User: The target is a bacterial ferredoxin, a small iron-sulfur electron carrier. Where does this 88-residue minibinder sit on it?

Target: MPKITLLKDDKEYILDAEIGENILEIALANDIEIQHNCGGVCACSTCHIHVLDGMENLSELTDEEEEQLDEAWDLSLDSRLSCQCVVSGDAKVKVIN

Starting binder: DNYKNVSFEEAMEMVERLRKKGQSNKQLARFLNSYSLAHAIGGIAPEYFLDKNGRIEYRERKFSKEKIEKGEREFKRLLKRAKKILRQ

In silico complex, binder last:
Amino acid sequence: MPKITLLKDDKEYILDAEIGENILEIALANDIEIQHNCGGVCACSTCHIHVLDGMENLSELTDEEEEQLDEAWDLSLDSRLSCQCVVSGDAKVKVIN
Amino acid sequence: DNYKNVSFEEAMEMVERLRKKGQSNKQLARFLNSYSLAHAIGGIAPEYFLDKNGRIEYRERKFSKEKIEKGEREFKRLLKRAKKILRQ
């Protein structure tokens, strides 16, 4: 089972995930809040995360996701939208909002 | 098409500007690897990696055609992303 390490507000959460879930779904299922103003449909940038490790185990970034990241605060080279990050293995992410 | 005309000097200048914007050595190595694959000659290019102290090092490697094509796609995206970061 994939292990997702999620950093939020200086706390570290180690979460069990199913292959095919996205990071937003995993966080919410474990009562960890990530902003998702559009409801997780890639129409906003509020579910913004930084991927610290395991990018190769997340689904590939699309042009639509890249365009939504134009509005992100604290944008980095490893920025993704958690609703678009479908898990296939271990990853470590940091919640930005 | 613009990505093909980025010189190594321009790429290194972008790396230093990205570092000043808080990008880590891991993130910068990812950017440099994508640049390297996008400009490989005969499948040969530097591979960038972090040593045990977290510093960026490189070694010459030969890459498959599939890896080079993936790297070109990655560089297109990371170049666009880098420009966004540098404008913030």

Reply: The site combines an acidic helix, bearing target D63, E66 and D70, with a loop presenting L75, S76 and L77. The binder meets it mainly through helices 2 and 3. Every structure and binding effect described here is computed by a predictive model rather than measured.

User: Binder L78, in helix 3, grazes target L77. What does L78→D do?

Reply: Computed binding is about unchanged, so the starting design remains the incumbent, the best so far. Aspartate also only grazes L77, which suggests that the leucine contributes little directly.

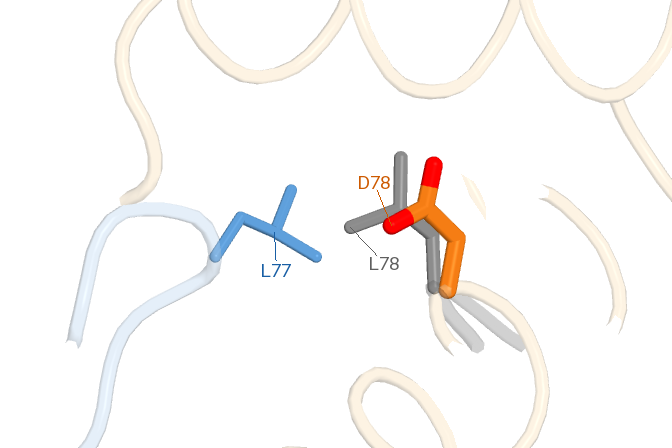
L78→D beside target L77, with the old side chain gray, the new one orange and the target blue. Here and below, any dashes link polar atoms that lie close in one sampled model; the discussion ignores those that don't recur across predictions.

User: And L78→M, at that same light contact?

Reply: This variant also scores level with the incumbent and is not kept. Methionine rests more fully against target L77, but the added contact brings no evident benefit.

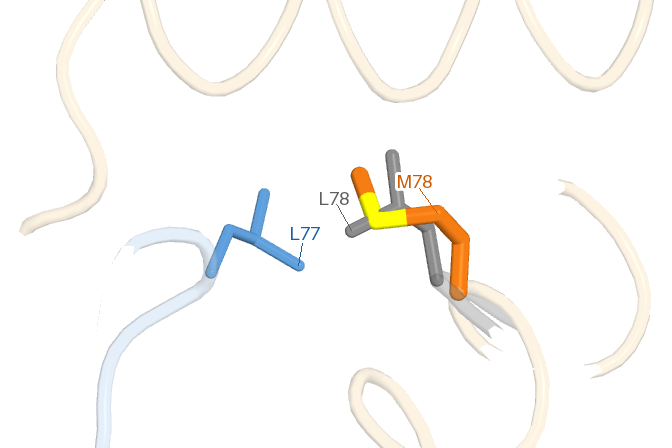
L78→M beside target L77.

User: Binder I85, in helix 3, lies against target L75, S76 and L77. What about I85→R?

Reply: It is predicted to destabilize the complex greatly. Arginine forms a salt bridge with target D74 and a hydrogen bond to the L75 backbone, but gives up isoleucine's packing. Covering the loop's leucines probably matters more here than pairing charges.

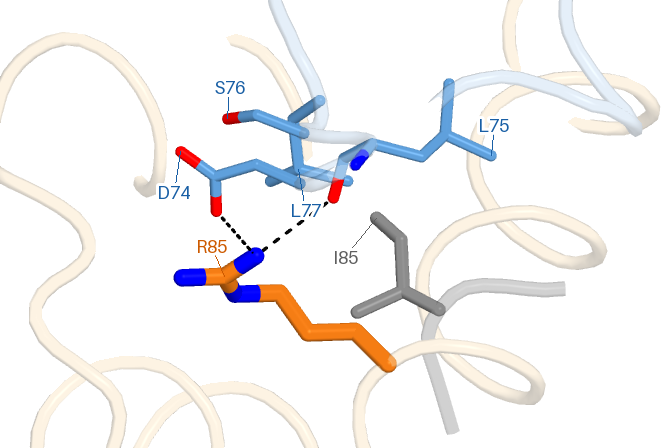
I85→R with target D74, L75, S76 and L77.

User: Binder L28, in helix 2, brushes target L77. Binder R81, in helix 3, pairs with target E66, touches L75 and L77, and hydrogen-bonds to the S76 and S79 backbone. How does L28→V with R81→W fare?

Reply: The variant is expected to be a weaker binder. V28 has no stable contact. W81 lies against target L69, L75, L77 and S79 and hydrogen-bonds to D70, but lacks arginine's salt bridge and backbone bonds. Bulk may be a poor replacement for those, though neither substitution is tested alone.

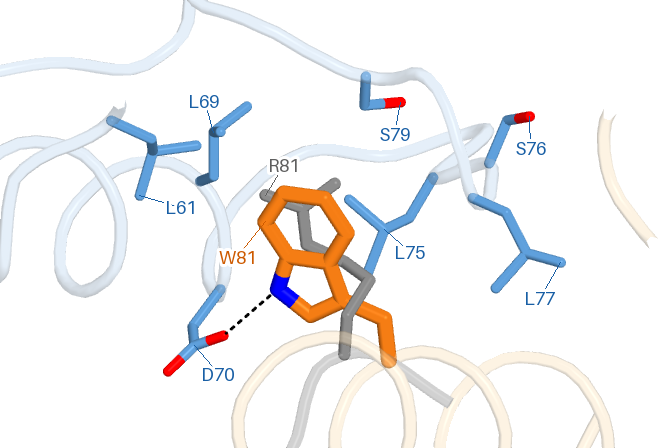
R81→W with target L69, D70, L75, L77 and S79.

User: Binder K80 leans on target E66, the salt-bridge partner of R81. What happens with K80→F and R81→K together?

Reply: Computed binding goes down sharply. F80 contacts target E66 and D70. K81 still reaches the loop but no longer pairs with E66, and binder K84 loses its bonds to E66 too. Leaving that carboxylate without its positive partners is a plausible cost, though the blame cannot be divided.

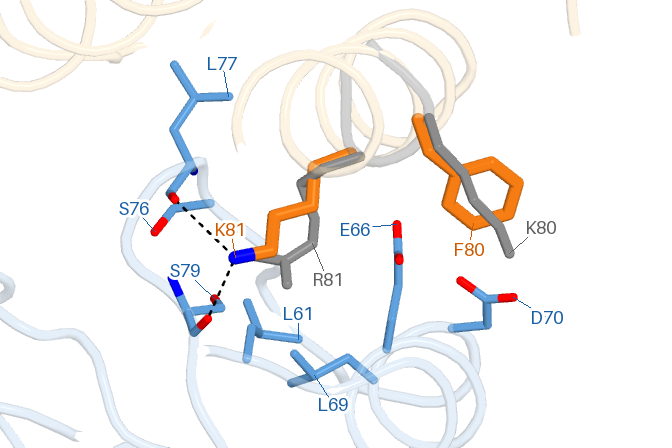
R81→K and K80→F with target E66, D70, S76, L77 and S79.

User: Binder Q88, the last residue, hydrogen-bonds to the backbone of target A72. What if Q88→E accompanies R81→K?

Reply: This variant is inferior by the score. E88 makes no lasting contact. K81 keeps the backbone bond to target S79 but loses S76 and E66, and binder K84 again lets go of E66. Lysine probably cannot span as many partners as arginine's broad guanidinium group, and glutamate may also suit this acidic surface poorly.

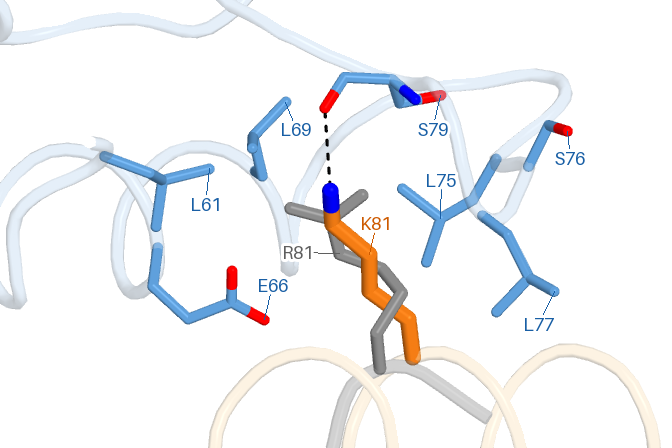
R81→K with target E66, L75, S76, L77 and S79.

User: Binder A82, in helix 3, lightly touches target L77. What about A82→M with Q88→W, which replaces the partner of target A72?

Reply: The variant is predicted to bind far more weakly. M82 presses against target L77, W88 finds no stable partner, and binder K84 loses its bonds to E66. Crowding around L77 or the loss of the terminal hydrogen bond could each contribute.

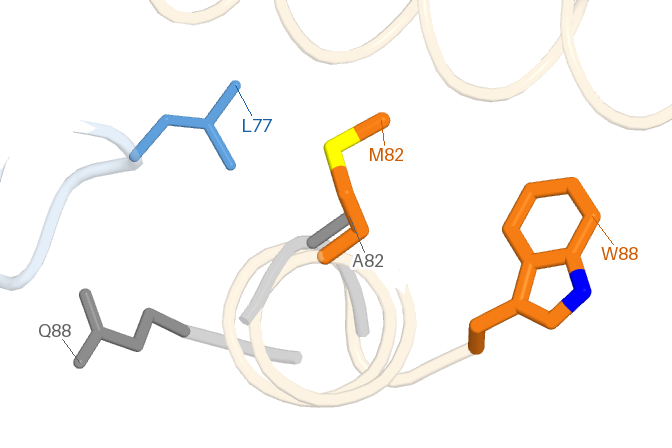
Q88→W and A82→M with target L77, the old binder laid onto the new pose.

User: Binder Y35, in helix 2, and binder E60, in strand 2, have no consistent target contact. What do Y35→F and E60→F do?

Reply: Predicted binding stays about the same, and the starting design is still the incumbent. Neither phenylalanine engages the target, presumably because both lie outside the interface.

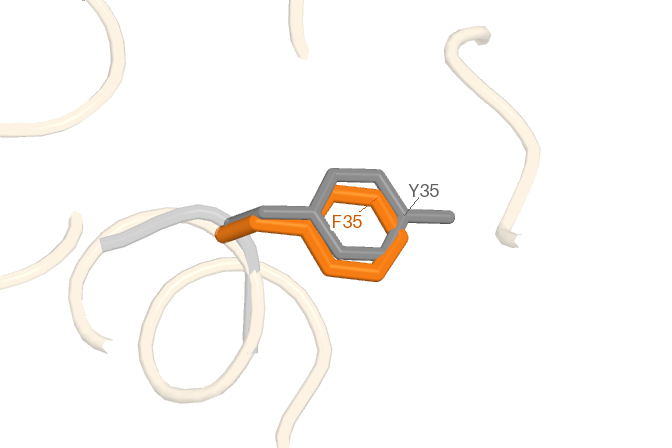
Y35→F, with no target residue near enough to draw.

User: Binder Q27, in helix 2, contacts target L77 and D78 and hydrogen-bonds to D78. How does Q27→N compare?

Reply: It is predicted to stabilize the complex, and this variant becomes the incumbent. Asparagine keeps the same contacts with a side chain one methylene shorter. Binder Q23 gains a hydrogen bond to target S76, while binder R77 and K84 lose backbone bonds to target L61 and E66. The shorter amide may fit the loop more snugly, but the contacts alone do not explain the gain.

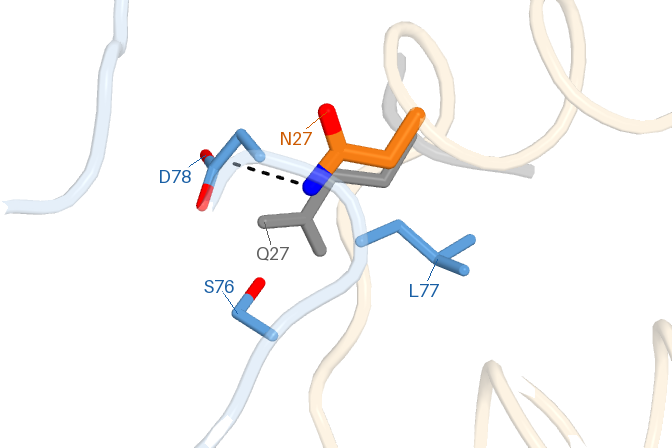
Q27→N with target S76, L77 and D78.

User: With N27 carried forward, binder loop residue Q23 touches target S76 and L77, hydrogen-bonding to S76 and the L77 backbone. Binder R81 still links target E66 to that loop. What about Q23→T with R81→K?

Reply: The pair is predicted to destabilize the complex severely. T23 only skims target L77, while K81 retains just L77 packing and the S79 backbone bond. Threonine seems too short to reach glutamine's partners, so the hold on the loop probably loosens at both positions.

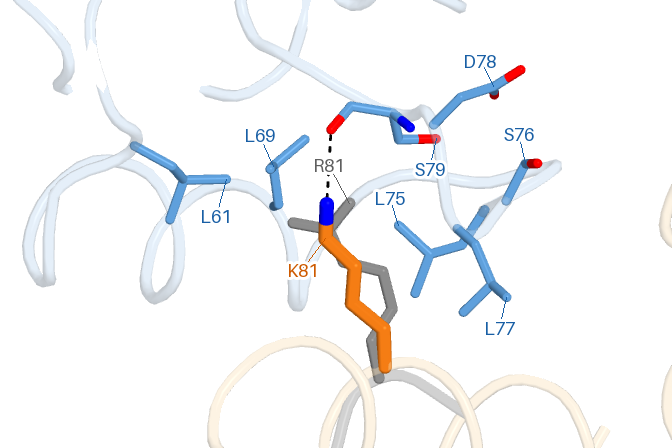
R81→K with target L75, S76, L77, D78 and S79.

User: Binder L18, in helix 1, is at the edge of contact with target L77. What does L18→Y do?

Reply: Computed binding goes down steeply. Tyrosine makes fuller contact with L77, and helix 3 even gains contacts with target E60 and L61, so the contacts do not account for the drop. One possibility is that the large ring strains the binder's packing around L77.

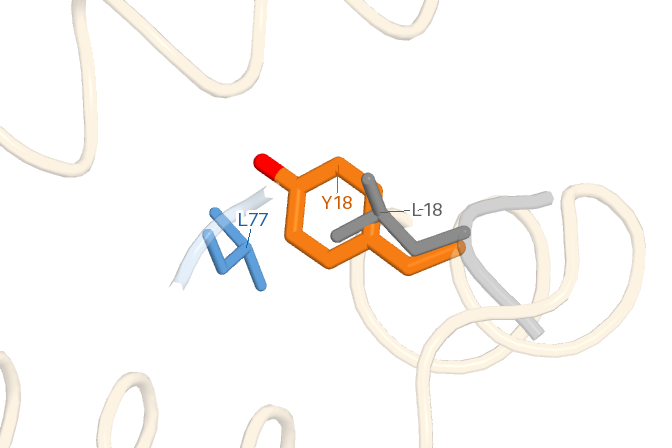
L18→Y beside target L77.

User: Binder L78 and A82 each make glancing contact with target L77. What about L78→A with A82→S?

Reply: This variant is predicted to bind more tightly and becomes the incumbent, keeping N27. A78 leaves the interface, and S82 still only grazes L77. Earlier in helix 3, binder R73 and R77 gain salt bridges to target E60, and R77 regains the L61 backbone. The helix may settle better against the acidic surface, but similar contacts appear in losing variants, so they are not a full explanation. Neither substitution can be credited alone.

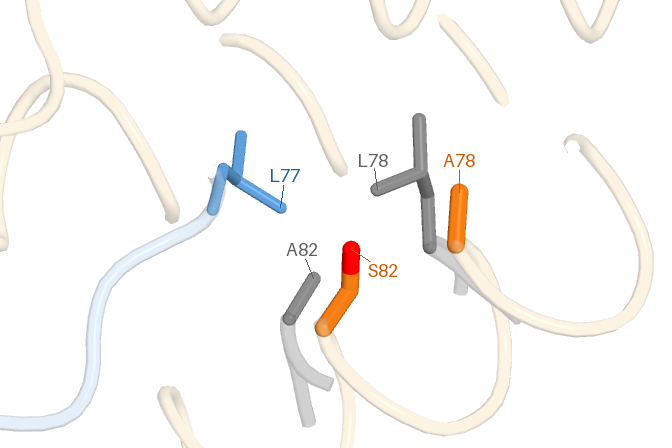
A82→S and L78→A beside target L77.

User: On this incumbent, binder Q23 still bonds to target S76 and the L77 backbone. How does Q23→Y fare?

Reply: A weaker binder is expected. Tyrosine keeps the L77 contacts but loses S76. Binder N27 also loses its packing on target L77 and D78, and binder K26 its bond to the target L52 backbone, suggesting that the ring displaces the start of helix 2.

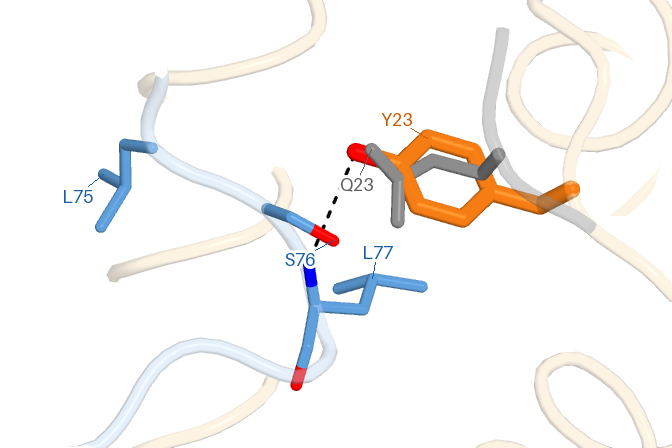
Q23→Y with target L75, S76 and L77.

User: What about R81→H alone, given that arginine's salt bridge to target E66 and its contacts with L75, S76, L77 and S79?

Reply: By the score, it is inferior to the incumbent. Histidine keeps L77 and the S79 backbone bond, but offers E66 a hydrogen bond in place of the salt bridge and loses L75 and S76. This isolates position 81, and suggests that arginine's charge and reach matter.

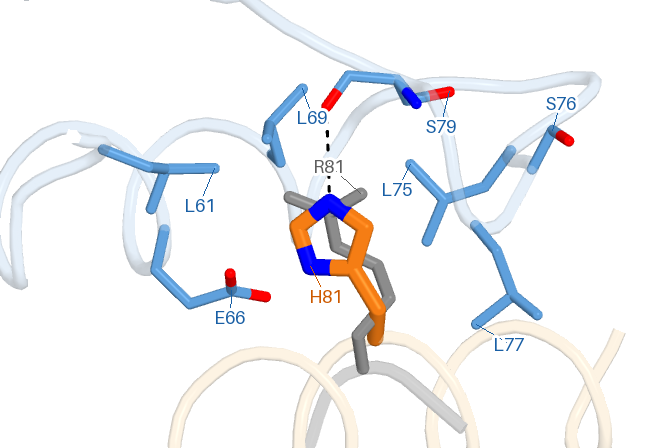
R81→H with target E66, L75, S76, L77 and S79.

User: Binder Q23 and R81 both hydrogen-bond to the target loop. What happens with Q23→R and R81→E?

Reply: Computed binding goes down a long way. The variant has no reliable predicted placement, so its contacts cannot be described. Repulsion between the new glutamate and target E66 is plausible, but R23 may contribute as well.

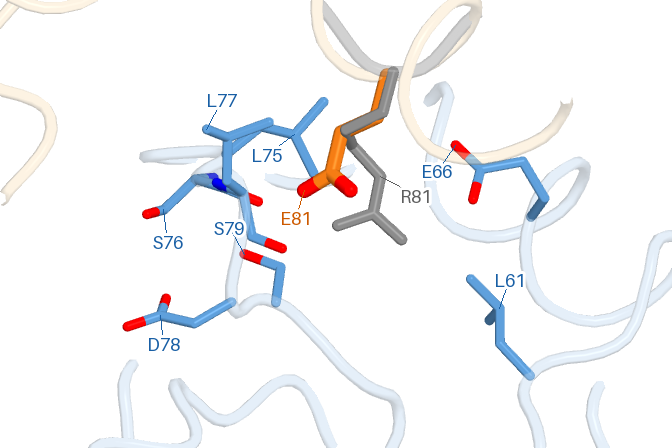
R81→E with target E66, S76, L77 and S79, the variant laid onto the earlier design's pose.

User: Binder F31, in helix 2, just reaches target L77. What does F31→L change?

Reply: It makes little difference to predicted binding, and the incumbent stays. Leucine sits more fully against L77, but extra contact with that residue again appears insufficient to help.

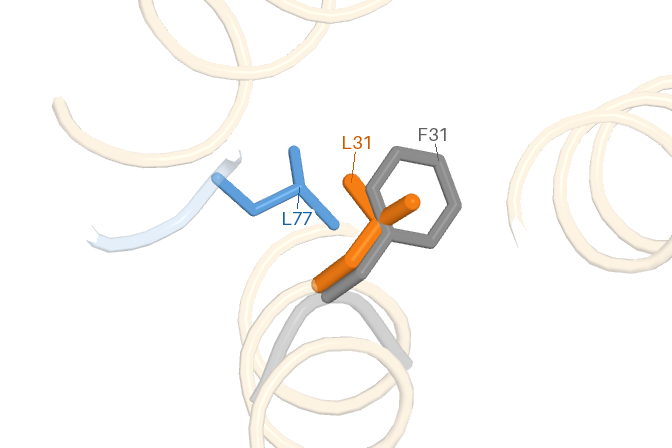
F31→L beside target L77.

User: Binder R30, in helix 2, touches target M55 and, like Q23, hydrogen-bonds to the target L77 backbone. What about Q23→T with R30→W?

Reply: The variant is expected to be a much weaker binder. T23 merely brushes L77, and W30 rests against it without a hydrogen bond. Binder R77 and K84 also lose salt bridges to target E60 and E66. Abandoning the loop's backbone is a likely cost, though each substitution's share is unknown.

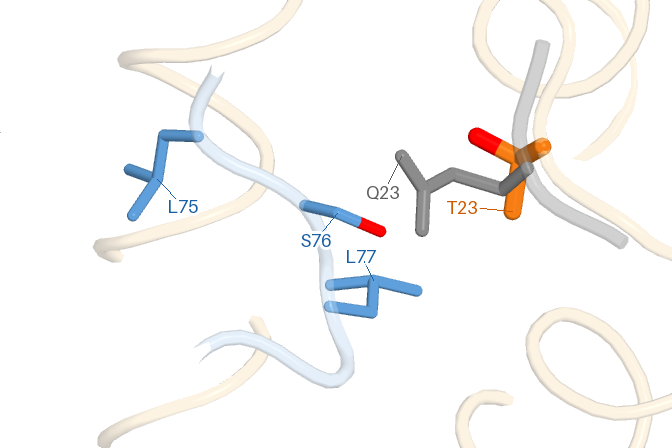
Q23→T with target L75, S76 and L77.

User: Which design is best overall?

Reply: It is the incumbent carrying Q27→N, L78→A and A82→S. It is predicted to bind far more tightly than the starting design, with a confidently modelled interface.

Final binder: DNYKNVSFEEAMEMVERLRKKGQSNKNLARFLNSYSLAHAIGGIAPEYFLDKNGRIEYRERKFSKEKIEKGEREFKRALKRSKKILRQ

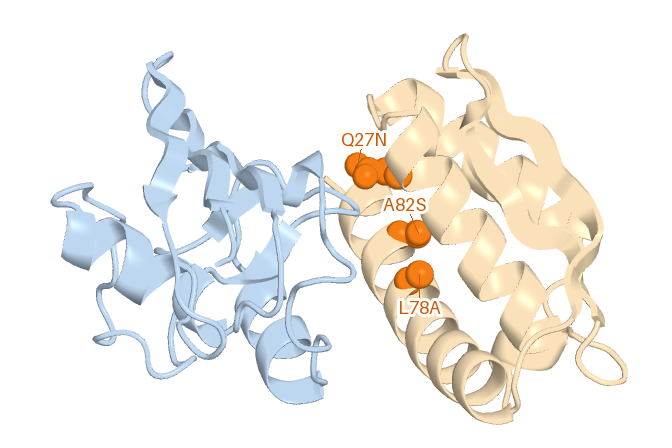
The final complex, with the target pale blue, the binder pale orange and side chains that differ from the start as orange spheres.

User: What does this target want from a binder?

Reply: The predictions favor hydrogen bonds and close packing around the target's L75 to S79 loop, with positive charge facing the acidic residues beside it. On the binder, that means arginine at 81 to join target E66 to the loop backbone, and a hydrophobic side chain such as isoleucine at 85 to cover target L75 and L77. Glutamine at 23 reaches target S76 and the L77 backbone, while asparagine at 27 bonds to D78.

The best model also keeps binder R30 and Q88 on the target backbone, and sets binder K26, R73, R77 and K84 against carboxylates, though none of these is tested alone. Small residues at binder 78 and 82 are favored as a pair.

The predictions argue against replacing binder R81 or Q23, putting arginine at 85, or placing a bulky ring at 18. Simply adding hydrophobic contact with target L77 brings no predicted gain.